Q: The target is a 2,4'-dihydroxyacetophenone dioxygenase family protein from Streptomyces.

Target sequence: MTISAVPLPVPTASPSAVPEALHVSEPEVPWAEDWGGEGSGMRLKLLMADIEGAVFTVRLQMQPGTQLPPHMHTGAVHAFTHAGEWCYLEYPDSPPSRAGSYLYEPAGSTHTLKVSDTCPEVMDATFTVHGAMIHYAEDGSVAAVGDAATHLRDYFAALRAQGSALPKLIRGGTSGYTDEA

Starting antibody Fv, numbered sequentially along each chain: VH: DVQLQESGPSLVKPSQTLSLTCSVTGDSITSGSWSWIRKFPGNRLEYMGYVNQDGFPHYNPSLKSRISITRDTSKNQYYLDLNSVTTEDTATYYCANGNLKYWGQGTLVTVSA VL: DIVLTQSPATLSVTPGNSVSLSCRASQSIEDNLHWYQQKSHESPRLLIKYASRLMSGIPSRFRGRGRGTRFRLSINSVETEDFGMYFCQQNKLRNKTFGGGTKLEIK

Predicted structure:
Amino acid sequence: MTISAVPLPVPTASPSAVPEALHVSEPEVPWAEDWGGEGSGMRLKLLMADIEGAVFTVRLQMQPGTQLPPHMHTGAVHAFTHAGEWCYLEYPDSPPSRAGSYLYEPAGSTHTLKVSDTCPEVMDATFTVHGAMIHYAEDGSVAAVGDAATHLRDYFAALRAQGSALPKLIRGGTSGYTDEA
Amino acid sequence: DVQLQESGPSLVKPSQTLSLTCSVTGDSITSGSWSWIRKFPGNRLEYMGYVNQDGFPHYNPSLKSRISITRDTSKNQYYLDLNSVTTEDTATYYCANGNLKYWGQGTLVTVSA
Amino acid sequence: DIVLTQSPATLSVTPGNSVSLSCRASQSIEDNLHWYQQKSHESPRLLIKYASRLMSGIPSRFRGRGRGTRFRLSINSVETEDFGMYFCQQNKLRNKTFGGGTKLEIK
């Protein structure tokens, strides 16, 4: 194999107006505690919220037996499970997610996340969520919408309420990092 | 605010069943998990188990099949039954919520002939 | 199961002095360690959640630190109201466990 003897052109123009690759030290990101309500034991870290790209990434911890309300995703969801055991109730024949599992959720699906009642430990997983989460009222109307912007707002509000320092957070697009919502 | 209160007998004979009630106010017992903990003479704490928001229980393996934790959502109460007690089960029994932030006042149960 | 080992078992201190209590976990529990105070004839009181988060209403002289397997609770300038039992507790597993406790008593 022969490497070219002629130097390749190296672009000298500014490579991009956007920031280079962005980094967050995950242990330095605070948990928003009681994310599902006082006493829930659910904790969330927001690692990035790209409003322009309509995508956000969270690490979530949930207690054994916790069940989230059902909702529909307008975009795909990617989940990496670090500990515990959980599933979607709508798919009882699918294997549950465990440490090392990767789960892909197609856009347009409605899911009810359940941490197994017999799970021996706290469930811990990272989710990258495209688009929005749609909650329906009993009459079929839209009751709430969650997306990158609402998660950024709510995460910082939760940190302020609990007295945590606000982290330098990946905002995405041309914004780079943010410490405000 | 959430408040919990234990009630039940203070004296139980060996081989009988210890039965306690926890009354919860300020929150619905269907909103989370609810625990029982005991403290032995000598200040050792033991987590006994919980009943979750769906009524599914978890028990400390050391108590094996002697323990039952149940609930009555209409009364907003949950219960501890500990079968076949011995003097070793003499302890102060506490109810608490799932993250052990809110505790009852505790009730001393003595197991004695 | 996760075993929590607290040391010392008893700690005698003159009010105004500072102390540090130790809790060691038999395996990594990350930050899933919580500290409780229990005075005579009272229920346990949550002081610190998740190793370092001071609960509302707890004096700032209490401080927690640690991650993984080694944790400490510090009390700066102990006051007479601080005497009693101190317990660590883990919730990494659903079968929660407590340490054996440290008795803080007046010297």
């Amino acid at each position: 194999m022969t490497i070219s003897a002629v130097p390749l052109p190296v672009p000298t123009a500014s490579p991009s107006a956007v920031p280079e690759a962005l980094h967050v030290s995950e242990p330095e990101v605070p948990w928003a505690e009681d994310w599902g309500g006082e006493g829930s034991g659910m904790r969330l870290k927001l690692l990035m919220a790209d409003i322009e790209g309509a995508v956000f990434t969270v690490r979530l911890q949930m207690q054994p037996g916790t069940q989230l309300p059902p909702h529909m995703h307008t975009g795909a969801v990617h989940a990496f499970t670090h500990a515990g055991e959980w599933c979607y109730l709508e798919y009882p024949d699918s294997p549950p997610s465990r440490a090392g599992s990767y789960l892909y959720e197609p856009a347009g699906s409605t899911h009810t996340l359940k941490v197994s009642d017999t799970c021996p430990e706290v469930m811990d997983a990272t989710f990258t969520v495209h688009g929005a989460m749609i909650h329906y009222a009993e009459d079929g109307s839209v009751a709430a919408v969650g997306d990158a912007a609402t998660h950024l707002r709510d995460y910082f509000a939760a940190l302020r309420a609990q007295g945590s320092a606000l982290p330098k957070l990946i905002r995405g697009g041309t914004s780079g990092y943010t410490d405000e919502a | 605010d959430v408040q919990l209160q234990e009630s039940g007998p203070s004296l139980v004979k060996p081989s009988q069943t210890l039965s306690l009630t926890c009354s919860v106010t300020g929150d619905s017992i269907t909103s989370g998990s609810w625990s029982w903990i005991r403290k032995f003479p000598g200040n050792r704490l033991e987590y006994m188990g919980y009943v979750n928001q769906d009524g599914f229980p978890h028990y400390n393996p050391s108590l094996k099949s002697r323990i039952s934790i149940t609930r009555d959502t209409s009364k907003n109460q949950y219960y501890l039954d500990l079968n076949s007690v011995t003097t070793e089960d003499t302890a102060t029994y506490y109810c608490a919520n799932g993250n052990l932030k809110y505790w009852g006042q505790g009730t001393l149960v003595t197991v004695s002939a | 199961d996760i075993v929590l080992t607290q040391s010392p078992a008893t700690l005698s201190v003159t009010p105004g002095n500072s102390v540090s209590l130790s809790c060691r976990a038999s395996q990594s529990i990350e930050d899933n360690l919580h500290w409780y105070q229990q005075k005579s004839h009272e229920s346990p009181r949550l002081l610190i959640k998740y190793a370092s988060r001071l609960m509302s209403g707890i004096p700032s002289r209490f401080r927690g630190r640690g991650r993984g397997t080694r944790f400490r609770l510090s009390i700066n300038s102990v006051e007479t109201e601080d005497f009693g039992m101190y317990f660590c507790q883990q919730n990494k597993l659903r079968n929660k466990t407590f340490g054996g406790g440290t008795k803080l008593e007046i010297k």

A: All structures and binding changes here come from prediction, and none is a laboratory measurement.

Q: Does the light-chain R53K variant show enhanced predicted affinity over the starting design?

A: No, greatly diminished. Arg53, in CDR-L2, forms a salt bridge with target Glu33 and a hydrogen bond to target Ser164. With lysine, the complex cannot be modelled reliably. The charge is preserved, so arginine's reach and multiple hydrogen-bond donors probably matter.

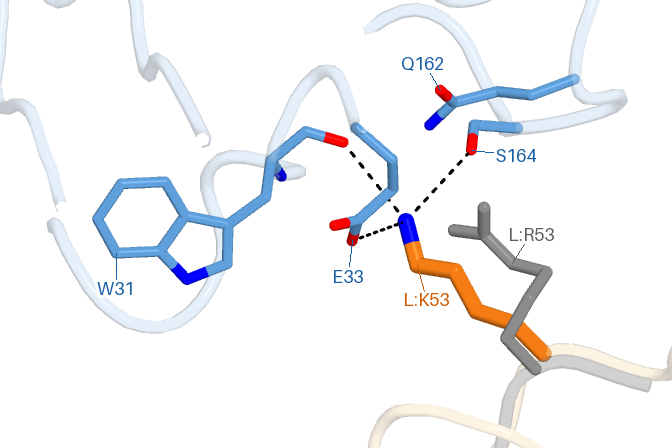
Light-chain R53K near target Glu33 and Ser164, with the old side chain gray, the new one orange and target residues blue. The close-ups each come from a single predicted structure, whose polar contacts are dashed; only those that persist from model to model count as bonds in the text.

Q: For light-chain K92L, which way does predicted binding move?

A: Sharply downward. Lys92, in CDR-L3, makes a backbone-to-backbone hydrogen bond with target Val122, and the variant has no dependable placement. Leucine could make that same bond, so the loss may instead reflect removing a positive charge near target Glu121.

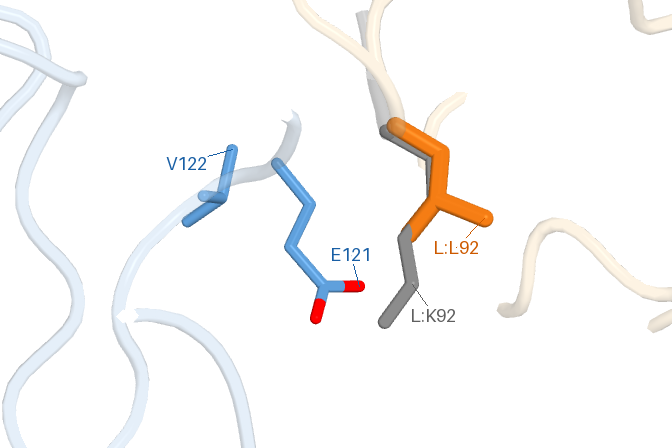
Light-chain K92L, overlaid on the earlier design's pose, near target Glu121 and Val122.

Q: How does heavy-chain N99H look for binding?

A: Very poor; predicted binding deteriorates steeply. Asn99, in CDR-H3, only grazes target Asp34 and Gly39, yet histidine leaves the binding position uncertain. Such faint contacts don't explain the drop, though the ring may need more room than is available.

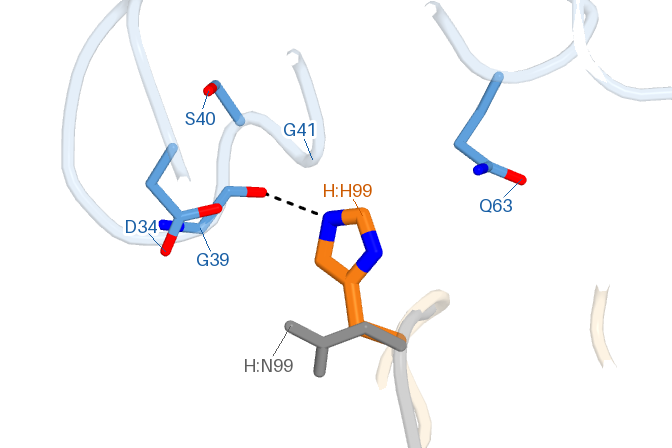
Heavy-chain N99H near target Asp34 and Gly39.

Q: If the binder carried heavy-chain N52H, would its predicted binding get stronger?

A: No, it would weaken greatly. Asn52, in CDR-H2, hydrogen-bonds to target Asp117, whereas histidine yields no trustworthy complex. Histidine can also donate a hydrogen bond, but its larger ring may not present the donor where the small amide does.

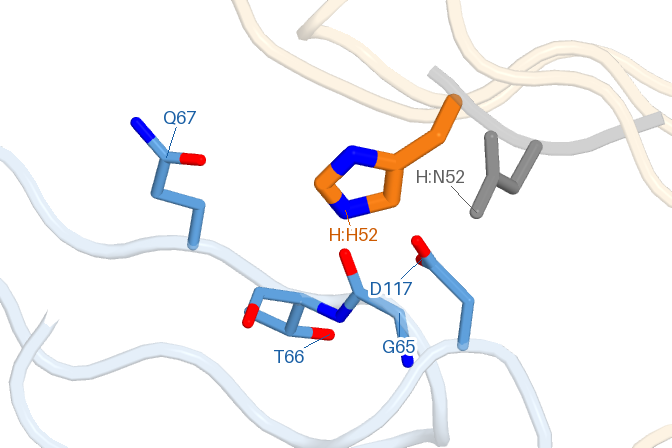
Heavy-chain N52H near target Gly65 and Asp117.

Q: What does light-chain D31W do to the modelled strength of the complex?

A: It weakens it severely. Asp31, in CDR-L1, forms a salt bridge with target Arg43. With tryptophan, no clear binding arrangement emerges. Replacing a small acid with a bulky neutral ring removes the charge pairing and may also crowd the site.

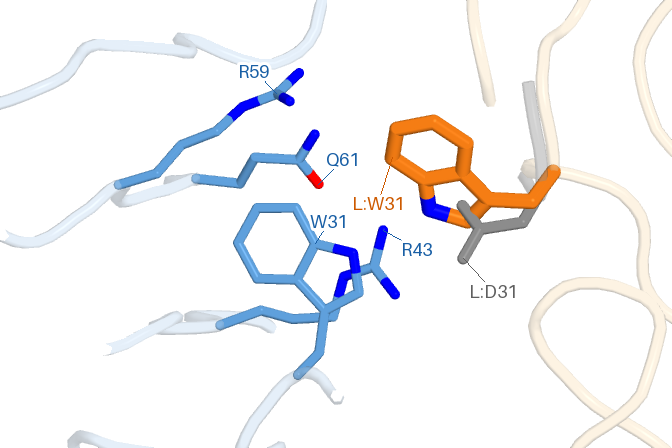
Light-chain D31W, overlaid on the earlier design's pose, near target Arg43 and Arg59.

Q: True or false: light-chain Y50E would cost the binder some of its predicted binding.

A: True, much is lost. Tyr50, in CDR-L2, lies against target Glu33 and Arg43, while the glutamate variant cannot be placed with confidence. A flat, neutral ring plausibly suits this pair of opposite charges better than an acid, which could repel one of them.

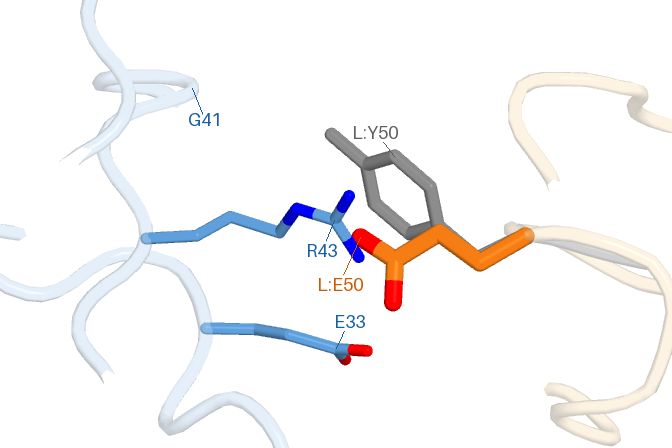
Light-chain Y50E, overlaid on the earlier design's pose, near target Glu33 and Arg43.

Q: Does light-chain R53S enhance predicted affinity over the running best?

A: No, it diminishes it. Serine keeps no consistent contact with the target, giving up arginine's links to target Glu33 and Ser164. Both replacements suggest that arginine's long, branched tip is important, although the contacts don't explain why serine costs less than lysine.

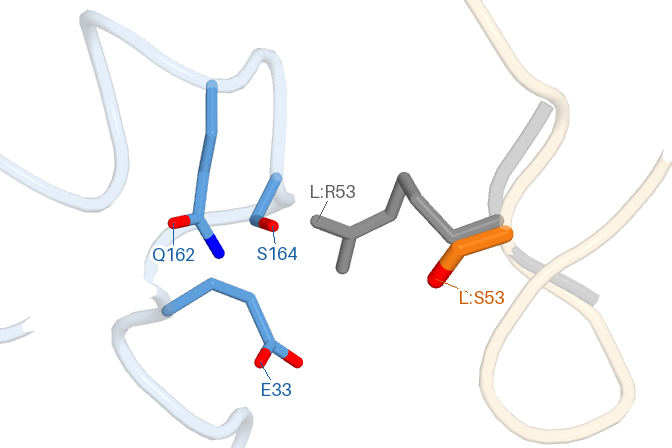
Light-chain R53S near target Glu33 and Ser164.

Q: In which direction does light-chain Y50W shift predicted binding?

A: Downward, though less steeply than glutamate. Tyrosine's packing on target Glu33 and Arg43 gives way to an uncertain complex. Keeping an aromatic ring may soften the loss, but tyrosine's size or hydroxyl group seems to matter too.

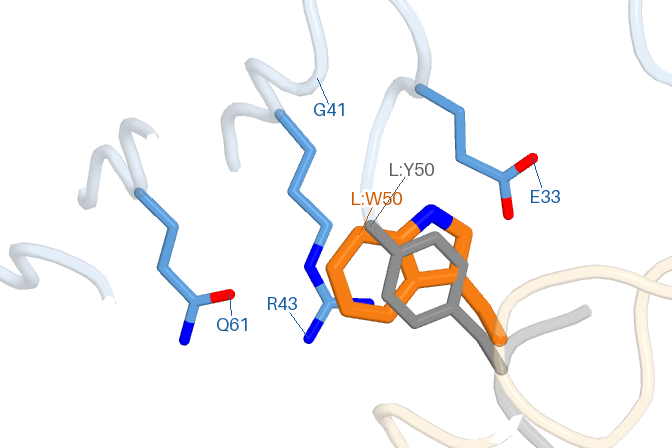
Light-chain Y50W near target Glu33 and Arg43.

Q: How does heavy-chain Y50H look?

A: Very promising: predicted binding improves greatly, and this becomes the running best. This tyrosine, in CDR-H2, just brushes target Pro64, and histidine has no persistent target contact.

The gains lie elsewhere. Heavy-chain Asn52 packs on target Gly65, heavy-chain Gln53 hydrogen-bonds to the backbone of target Gln67, and heavy-chain Lys101 packs on target Glu38. Light-chain Arg94 loses a hydrogen bond to the backbone of target Thr118. The smaller ring may let neighbouring loops settle more favorably.

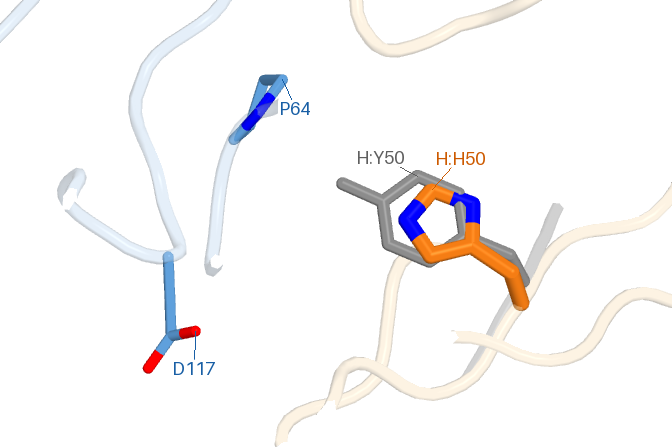
Heavy-chain Y50H near target Pro64 and Asp117.

Q: With that change kept, would light-chain Y50R make predicted binding stronger?

A: No, it would become far weaker. The ring resting on target Glu33 and Arg43 is gone, and the model finds no convincing fit. Arginine could repel the target's arginine, but since an acid and a larger aromatic also lose, the broader inference is that tyrosine's neutral shape fits particularly well.

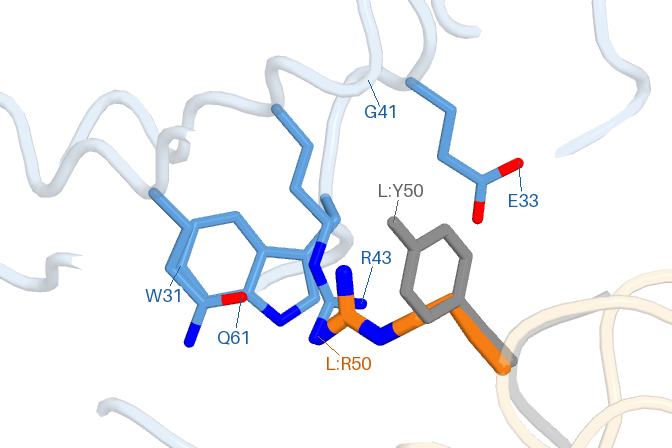
Light-chain Y50R, overlaid on the earlier design's pose, near target Glu33 and Arg43.

Q: What does light-chain L93R do to the complex's predicted strength?

A: It strengthens it, and joins the running best. Leu93, in CDR-L3, packs on target Glu121; arginine only skims that residue and target Pro120. Next door, light-chain Arg94 picks up a hydrogen bond to the backbone of target Cys119. A positive charge may suit this acidic neighbourhood, although the new arginine forms no salt bridge.

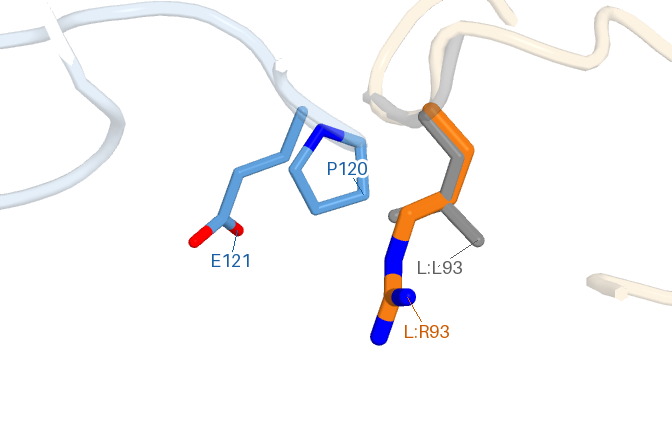
Light-chain L93R near target Pro120 and Glu121.

Q: True or false: heavy-chain F56H would cost some predicted binding.

A: True, binding is lost. Phe56, in CDR-H2, packs on target Asp117 and Thr118, but histidine retains only the aspartate contact. Farther off, light-chain Lys49 loses its salt bridge with target Glu33. The smaller, more polar ring probably covers this target loop less well.

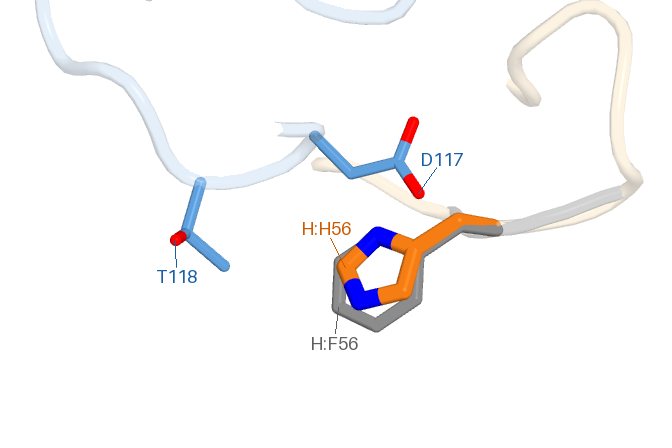
Heavy-chain F56H near target Asp117 and Thr118.

Q: Does the light-chain N32F variant show enhanced predicted affinity over the running best?

A: Yes, enhanced, so the change is carried forward. Asn32, in CDR-L1, hardly reaches target Arg43, whereas phenylalanine packs against target Gln61 and Val122. The backbone of light-chain Asn91 also gains a hydrogen bond to target Gln63. The ring appears to fill space that the short amide leaves unused.

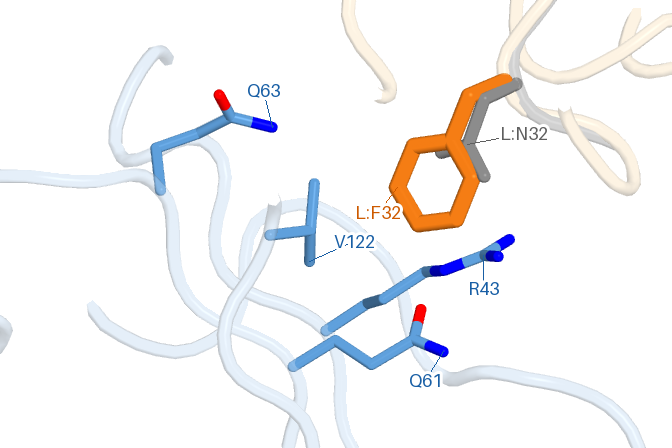
Light-chain N32F near target Arg43, Gln61 and Val122.

Q: For heavy-chain Q53Y, which way does predicted binding go?

A: There is no clear shift, and the running best keeps glutamine. Gln53, in CDR-H2, packs on target Gln67 and hydrogen-bonds to its backbone. Tyrosine drops that bond but packs on both target Thr66 and Gln67, so the extra surface may offset the loss.

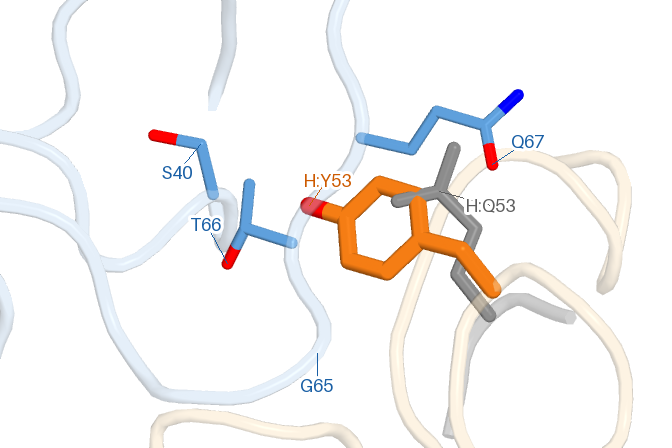
Heavy-chain Q53Y near target Thr66 and Gln67.

Q: Which design is best overall?

A: The one combining heavy-chain Y50H with light-chain L93R and N32F. It is predicted to bind far better than the starting design, with a confidently modelled interface.

Its sequence: VH: DVQLQESGPSLVKPSQTLSLTCSVTGDSITSGSWSWIRKFPGNRLEYMGHVNQDGFPHYNPSLKSRISITRDTSKNQYYLDLNSVTTEDTATYYCANGNLKYWGQGTLVTVSA VL: DIVLTQSPATLSVTPGNSVSLSCRASQSIEDFLHWYQQKSHESPRLLIKYASRLMSGIPSRFRGRGRGTRFRLSINSVETEDFGMYFCQQNKRRNKTFGGGTKLEIK

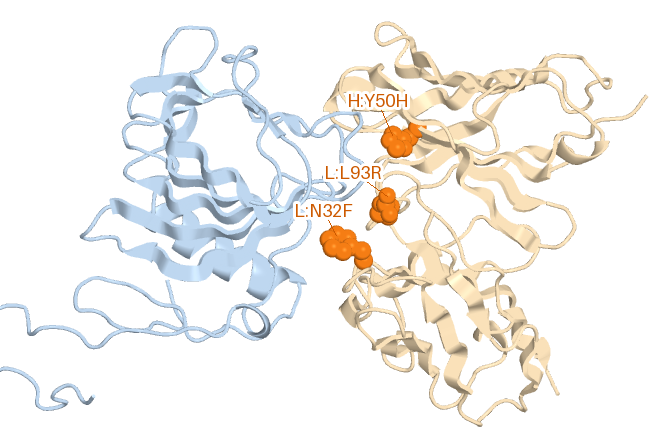
The whole final complex, with the target pale blue, the binder pale orange and side chains that differ from the start as orange spheres.

Q: What does this target want from a binder?

A: The predictions favor matched charges around a largely acidic set of loops. Light-chain Arg53 and Lys49 pair with target Glu33, light-chain Lys92 with target Glu121, and heavy-chain Lys101 with target Glu38. Conversely, light-chain Asp31 meets target Arg43, and heavy-chain Asp54 meets target Lys114. Light-chain Arg94 holds the backbone of target Cys119 and Pro120, with arginine preferred to leucine beside it at position 93.

They also favor well-fitted rings: light-chain Tyr50 on target Glu33 and Arg43, light-chain Phe32 on target Gln61 and Val122, and heavy-chain Phe56 on target Asp117 and Thr118. On the heavy chain, position 50 does better with histidine than tyrosine, positions 52 and 99 prefer asparagine to histidine, and position 53 accepts glutamine or tyrosine.

They argue against trading light-chain Asp31 or Lys92 for hydrophobic residues, and against putting a charge or a larger ring at light-chain position 50. Even similar side chains can be costly, as with lysine for light-chain Arg53 or histidine for heavy-chain Phe56.